The target was an SCP domain-containing protein from Beta vulgaris subsp. vulgaris. Its site combined small residues and aromatic rings on strands and loops with a polar, partly helical edge.

Target sequence: MKLFVCLLCIIFSSSFLKSHAEDDQKQFLEAHNTVRAQVGVAPLVWNQTLASFAQQFADKVKQKCDNTMKSGGPYGENTAGGYAAFRIIDAVSQWVQQKENYDQQSNVCKNGKECKQYKQVVCKESKYIGCATILCGAGWPFVVCEYDPPCSG

Starting minibinder, 89 residues: VQSLEEIIDEALEDLAKLKAEFGKEERVREFIEALEERLRLFKEGGASKGILLKYLSRNQQGANKAEFMSPEQKKAFNKFFDKFIKKLQ

Folding the sequences together gives this model.
């Protein structure tokens, strides 16, 4: 009885301490991989090096609250500026909204419109993802995902 | 001429009305409650007129892009944001 109760407490406490970081990772992966499955491409796998790069870039954005900044790194990159109560799924949804401008057969943006954000979400060349969220100092969220290999062309 | 604090108090009052009207929908309620929380922080911390204006303008743009909001809700929030952005200009 006592030993069983102690084991449950230890397991429960350890699970609670991990929940926030793993919850964000799970949400980013599920949001991307649901869309990727719908178009027949392999799921992305989380990569901590990419997540750390994303976090360092997000920290720079936080200082200026400038959503137009780019990391300048070697990875594919999607960014989203949020609003009050902005969720990870809302960021990915903003990128996926560009689907209407994308021709998957030719792999080009149609109608002269932007589609690069959606193209990166569903890019079959990309295997790894790492993302970060921050709250900008003026109180709106910023989300960035890094992808490796980057989506070509 | 309203003080910045009085403008924030009026905005909090109007958000309470929007919450009463639309707050059964979880995502809309969360949006309103996050706005209320930030406005209270601005009031307590003495935020500048410029920061408040930028915050409201950003959230107006965001509400217009939010897929969880109906056209009726977007219209109501735009009226709210227009009102308070105008008071701050």
């Amino acid at each position: 009885m006592k030993l069983f109760v102690c084991l449950l407490c230890i397991i429960f406490s350890s699970s609670f301490l991990k929940s926030h970081a793993e919850d964000d990772q799970k949400q980013f992966l599920e949001a991307h991989n649901t869309v990727r499955a719908q178009v027949g491409v392999a799921p992305l796998v989380w990569n901590q090096t990419l997540a750390s790069f994303a976090q360092q870039f997000a920290d720079k954005v936080k200082q200026k609250c400038d959503n137009t900044m780019k990391s300048g790194g070697p990875y594919g990159e999607n960014t989203a500026g949020g609003y009050a109560a902005f969720r990870i799924i809302d960021a990915v949804s903003q990128w996926v909204q560009q689907k209407e401008n994308y021709d998957q057969q030719s792999n080009v943006c149609k109608n002269g419109k932007e589609c690069k954000q959606y193209k990166q979400v569903v890019c079959k060349e990309s295997k790894y993802i790492g993302c970060a969220t921050i709250l900008c100092g003026a109180g709106w969220p910023f989300v960035v995902c890094e992808y490796d290999p980057p989506c070509s062309g | 001429v309203q003080s910045l604090e009085e403008i924030i108090d009026e905005a909090l009052e109007d958000l309470a009305k929007l919450k009463a009207e639309f707050g059964k929908e979880e995502r809309v309620r969360e949006f309103i409650e996050a706005l209320e929380e930030r406005l209270r922080l601005f009031k307590e911390g003495g935020a500048s007129k410029g920061i408040l204006l930028k915050y409201l303008s950003r959230n107006q743009q965001g509400a217009n892009k939010a897929e969880f909001m109906s056209p009726e809700q977007k219209k109501a929030f735009n009226k709210f944001f227009d009102k308070f952005i105008k008071k701050l200009q």

Binder helices 2 and 3 covered the target's Tyr83 to Ala85 loop and its Gly139 and Trp140. All structures and outcomes here were computed, not measured.

The first trial was R27T+E30R. Binder Arg27 had touched target Ala85 and Arg87 and formed a salt bridge with Asp90, while binder Glu30 paired with Arg87. The edits were expected to weaken the starting complex greatly. No reliable pose emerged, perhaps because both charge pairings were removed.

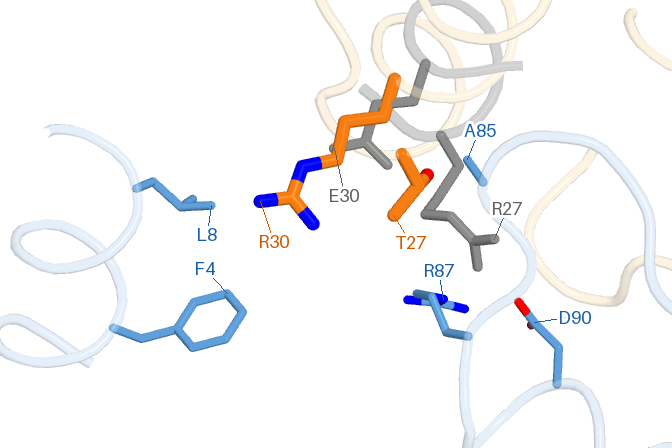
R27T+E30R with target Ala85, Arg87 and Asp90; old side chains are gray, new ones orange and target residues blue. The close-ups each come from a single predicted structure, whose polar contacts are dashed; the text counts only contacts that most of the models share.

R27H+R38Y replaced that same arginine and binder Arg38, which had rested on target Gly139. Predicted binding fell far below the running best. His27 hydrogen-bonded to target Ala85, Arg87 and Asp90, and Tyr38 met Ala138 and Gly139. A mostly neutral histidine may have substituted poorly for the salt bridge.

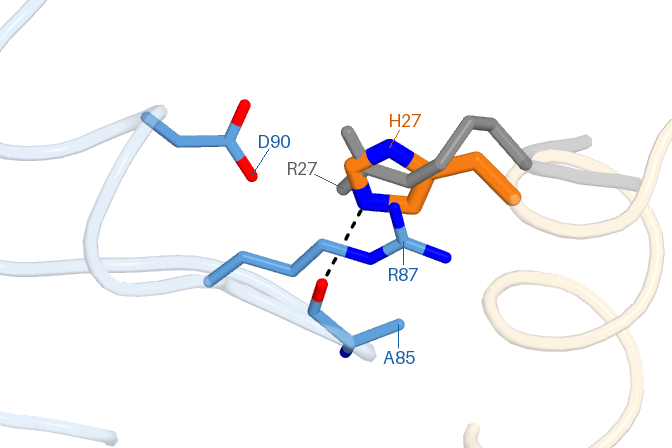
R27H with target Ala85, Arg87 and Asp90.

In A34M+N59M, the alanine had lain against target Ala84 and Ala85, and the asparagine had touched Tyr83 and hydrogen-bonded to Ala84's backbone. With these edits, modelled binding appeared greatly diminished. The binder could not be placed confidently, possibly because the methionines lacked room against the loop.

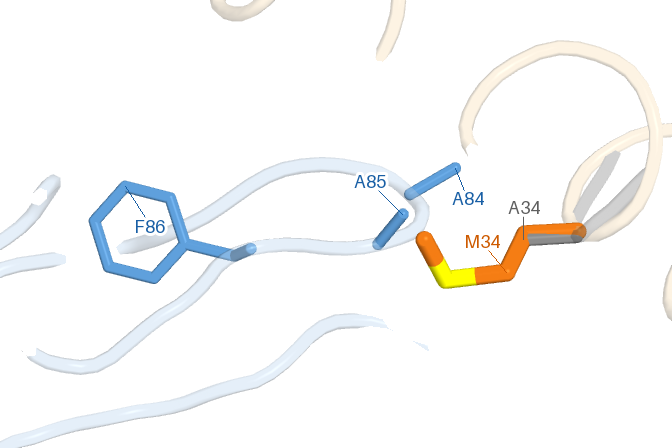
A34M, laid onto the earlier pose, with target Ala84, Ala85 and Phe86.

E30Y+A66L changed the partner of target Arg87 and an alanine touching target Tyr83. The pair was expected to weaken the complex. Leu66 still met Tyr83, but Tyr30 only grazed target Ala85, and binder Arg27 lost its bond there. Losing the salt bridge probably contributed.

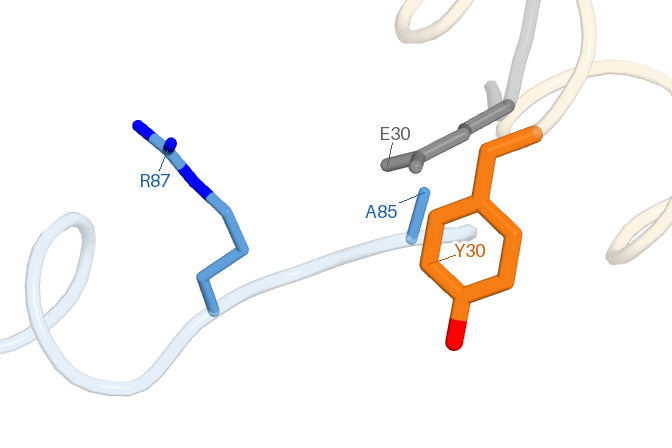
E30Y with target Ala85 and Arg87.

R58H replaced a helix 3 arginine lying against target Trp140. Predicted binding improved on the running best, and the edit was kept. His58 retained Trp140, added target Gly81 and Gly82, and hydrogen-bonded to the latter's backbone; binder Lys54 also gained a bond to target Lys64's backbone. The compact ring likely suited a strand left accessible by glycines.

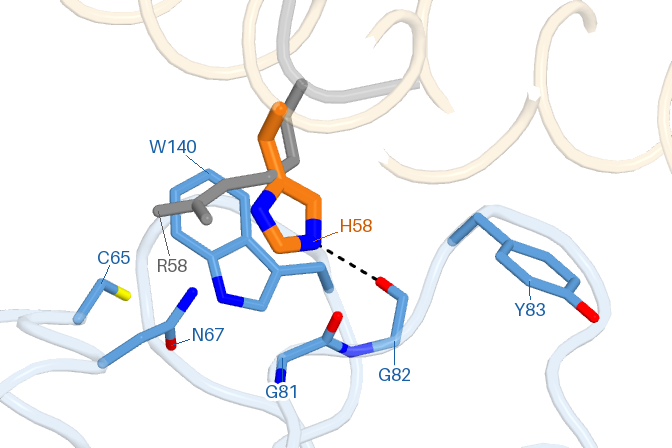
R58H with target Gly81, Gly82 and Trp140.

N59G+E67Q altered the binder's hydrogen-bond partners for target Ala84 and for Ser93 and Gln97. In their presence, computed binding appeared much diminished. Gly59 only brushed target Tyr83, Gln67 held Gln97 alone, and binder His58 lost its backbone bond. Removing the asparagine may have loosened helix 3 from the site.

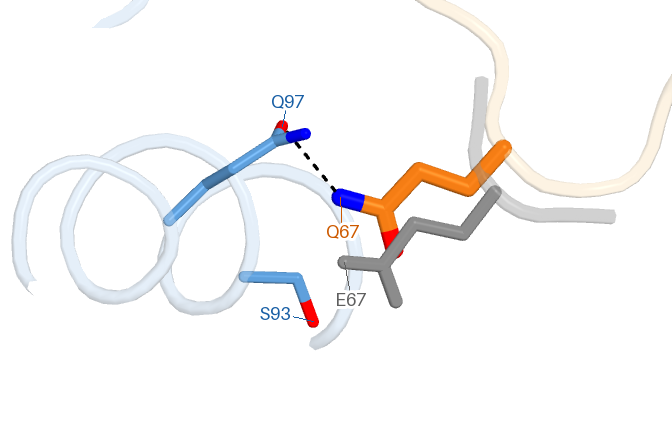
E67Q with target Ser93 and Gln97.

E30Q+G62I changed the glutamate paired with target Arg87 and a glycine skimming target Tyr83. These edits were expected to weaken the complex severely. With no dependable pose, lost charge and crowding by a branched side chain both remained possible causes.

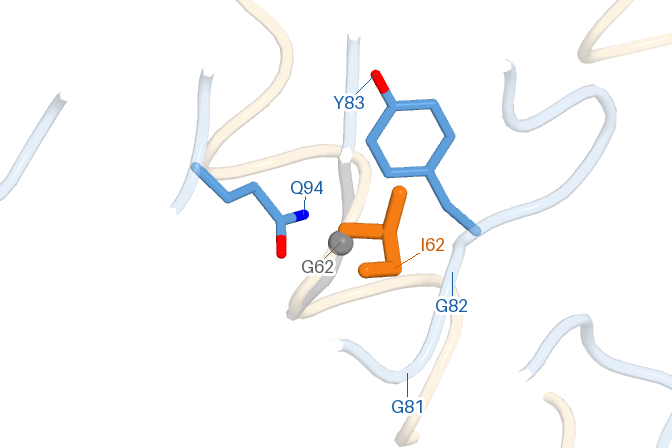
G62I, laid onto the earlier pose, with target Gly81, Gly82, Tyr83 and Gln94.

R27Q+F42M replaced the partner of target Asp90 and a phenylalanine at the fringe of target Ala138. The prediction was for weaker binding than the running best. Met42 stayed marginal, Gln27 hardly reached target Arg87, and binder Glu30 lost its salt bridge, suggesting that the charged residues worked as a network.

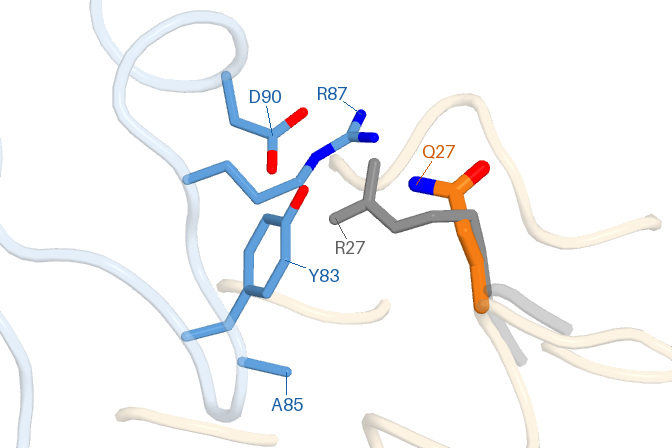
R27Q with target Ala85, Arg87 and Asp90.

In F31Y+R38Y, the phenylalanine had sat against target Tyr83 and Ala84, and the arginine against Gly139. With both tyrosines, modelled binding appeared sharply reduced. Those contacts survived and Tyr38 added target Leu135, but binder Lys54 lost its backbone bond and His58 its packing on target Gly82. The added bulk may have displaced helix 3.

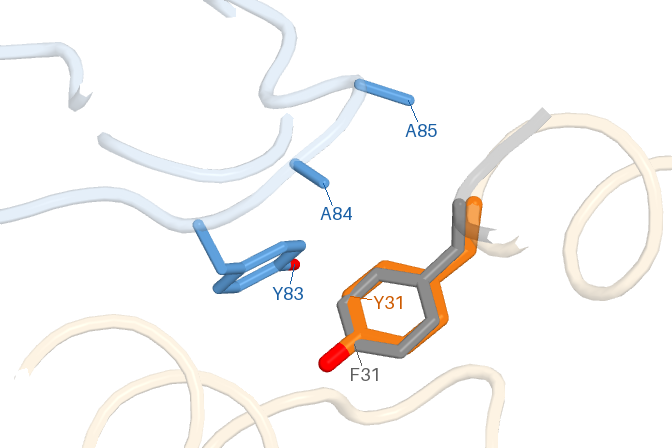
F31Y with target Tyr83, Ala84 and Ala85.

G62L+A66I enlarged two binder residues beside target Tyr83, which the glycine had skimmed and the alanine had touched. The edits were expected to strengthen the complex and were carried forward. Leu62 settled against target Gly82 and Tyr83, and Ile66 against Tyr83. Together they probably buried more of the ring.

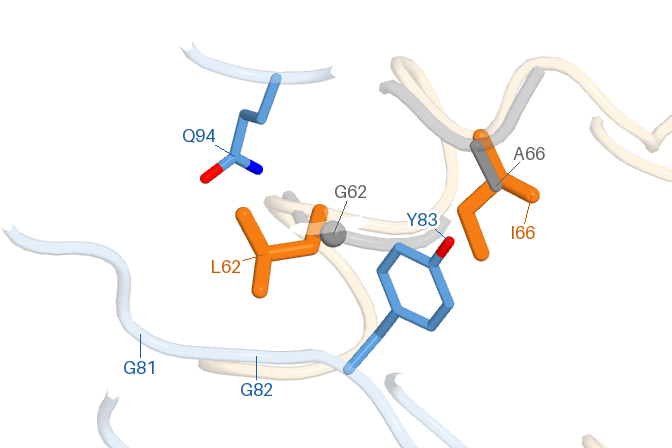
G62L+A66I with target Gly82, Tyr83 and Gln94.

F22Y+E67K changed a helix 1 residue without steady target contact and the loop glutamate bonded to target Ser93 and Gln97. Predicted binding was about level with the running best, which stayed in place. Tyr22 remained unengaged, and Lys67 bonded to Ser93, suggesting that this edge tolerated either charge.

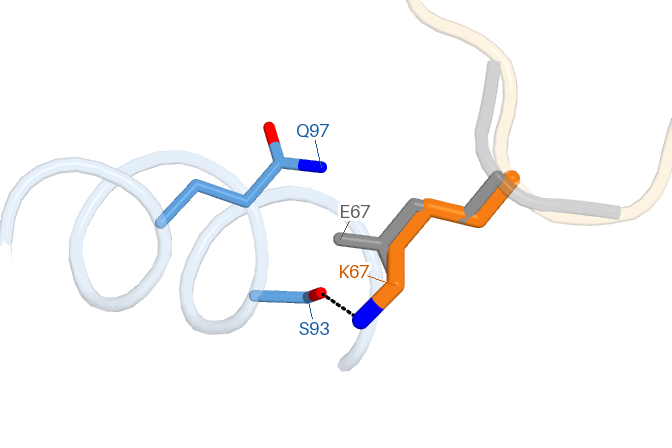
E67K with target Ser93 and Gln97.

A63L+E67K replaced that glutamate again, along with a helix 3 alanine lacking stable target contact. With this pair, computed binding appeared enhanced, and both were kept. Lys67 lay against target Gln97, while Leu63 made no lasting contact. The contacts did not explain the gain.

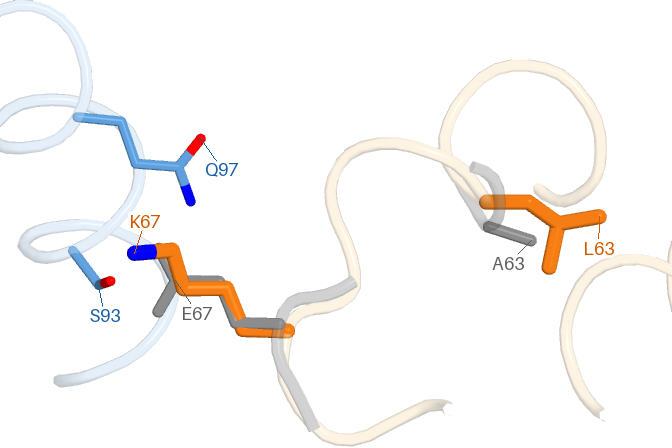
A63L+E67K with target Ser93 and Gln97.

F31L+R38E changed the ring on target Tyr83 and Ala84 and the arginine on Gly139. The edits were expected to weaken the complex greatly. Glu38 retained Gly139 and binder Lys65's backbone gained a bond to target Gln97, but Leu31 no longer reached Tyr83. Lost aromatic packing or the charge reversal could have been responsible.

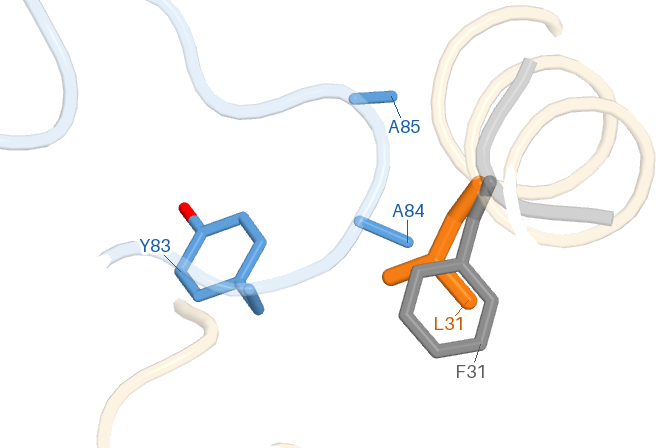
F31L with target Tyr83, Ala84 and Ala85.

R38K+Y55H edited two binder residues resting on target Gly139. Predicted binding dropped relative to the running best. Both still touched Gly139, and His55 bonded to target Ala138's backbone, but binder Lys54 lost its bond to target Lys64. The smaller side chains may have covered this patch less well.

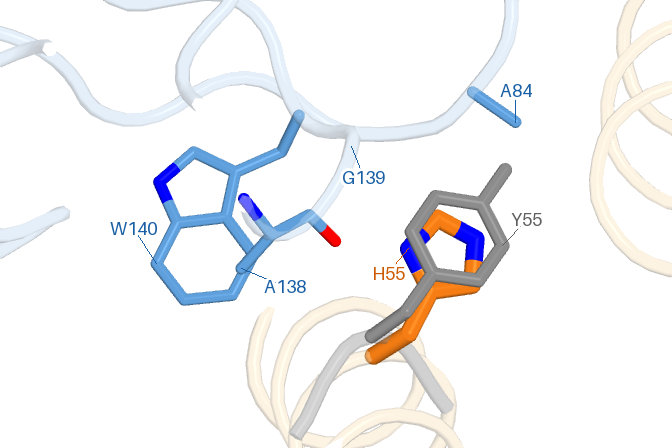
Y55H with target Ala138, Gly139 and Trp140.

R27E+K67S replaced the binder residues meeting target Asp90 and Gln97. In their presence, modelled binding appeared diminished. Glu27 paired with target Arg87 while binder Glu30 lost that pairing, and Ser67 had no steady partner. The new salt bridge seemingly just displaced an old one while abandoning Asp90.

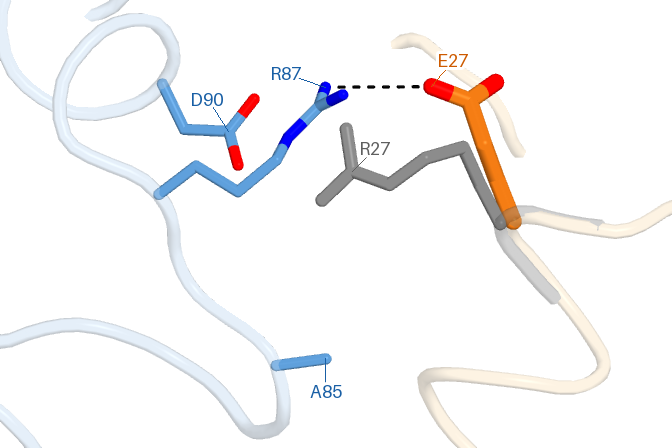
R27E with target Ala85, Arg87 and Asp90.

In R38Y+I66R, the old residues had covered target Gly139 and Tyr83, respectively. The pair was expected to weaken the complex. Tyr38 bonded to target Ala138's backbone, and binder Arg66 and Asn59 both touched Tyr83. A charged side chain may have suited the ring less than isoleucine, although either edit could have been costly.

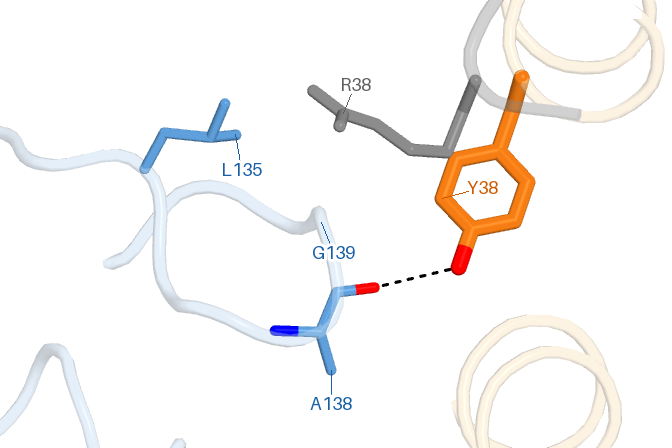
R38Y with target Leu135, Ala138 and Gly139.

R27K+F42I changed the arginine linking target Ala85 and Asp90 and the phenylalanine grazing Ala138. Binding was predicted to trail the running best. Ile42 had no steady contact, Lys27 lay beside the like-charged target Arg87 without either link, and binder Glu30 lost its salt bridge. Charge alone apparently could not replace arginine's forked hydrogen-bonding group.

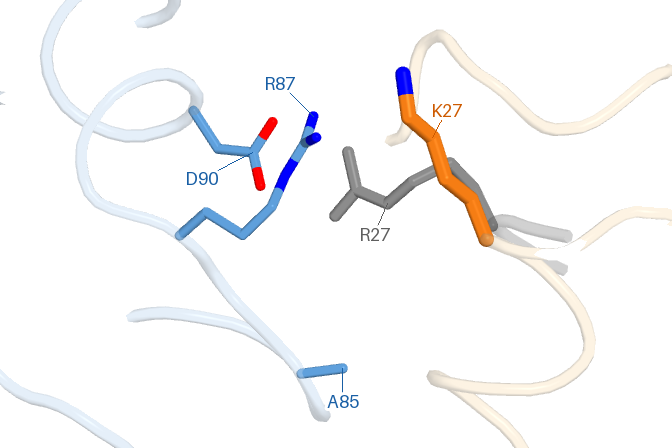
R27K with target Ala85, Arg87 and Asp90.

L62Y+K65H replaced the leucine on target Gly82 and Tyr83 and a lysine on target Gln94. With these edits, computed binding appeared reduced. Tyr62 met target Gly81 and Tyr83, while His65 scarcely reached Gln97. A poorer fit for the ring or the loss of Gln94 could have explained it.

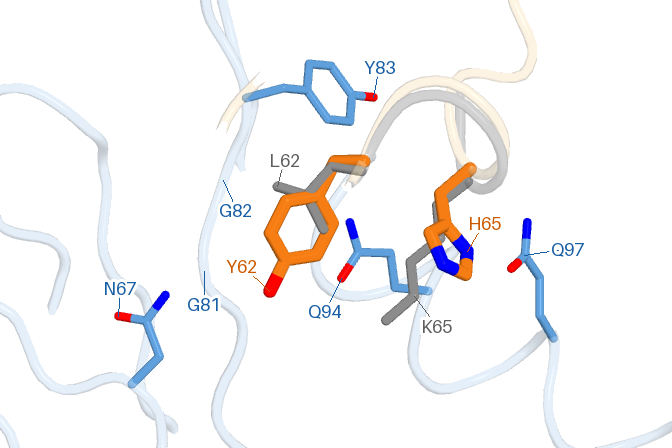
L62Y+K65H with target Gly81, Gly82, Tyr83, Gln94 and Gln97.

The overall best design carried R58H+G62L+A63L+A66I+E67K. It had a confidently modelled interface and was predicted to bind far better than the start.

Final sequence: VQSLEEIIDEALEDLAKLKAEFGKEERVREFIEALEERLRLFKEGGASKGILLKYLSHNQQLLNKIKFMSPEQKKAFNKFFDKFIKKLQ

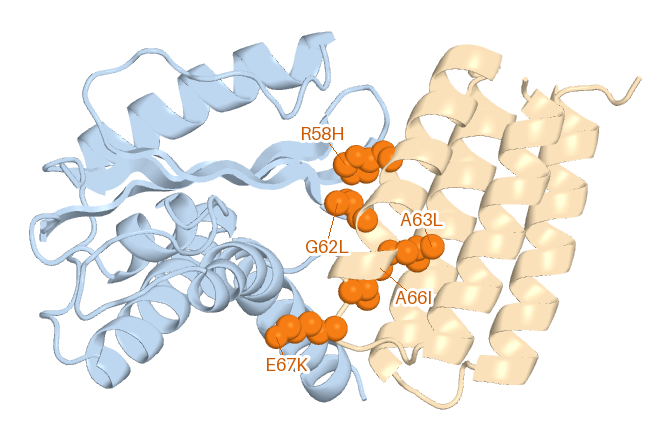
The final complex, with the target pale blue, the binder pale orange and side chains differing from the start as orange spheres.

The predictions favored a compact histidine at binder position 58 against target Gly81, Gly82 and Trp140, the only edit tested alone. They also favored nonpolar cover around target Tyr83, with binder Leu62 and Ile66 joining Phe31 and Phe68. Along the target's Ala84 and Ala85, the best design retained a small Ala34 and a backbone-bonding Asn59, and its Arg27 and Glu30 paired with target Asp90 and Arg87. Binder Arg38 and Tyr55 covered target Gly139, while position 67 accepted either glutamate or lysine.

The changes to avoid, all inferred from paired edits, were disrupting the binder's Arg27 and Glu30 network, replacing Phe31, Arg38 or Asn59, and adding bulk at position 34. New contacts that came at the expense of existing salt bridges or backbone hydrogen bonds did not improve predicted binding.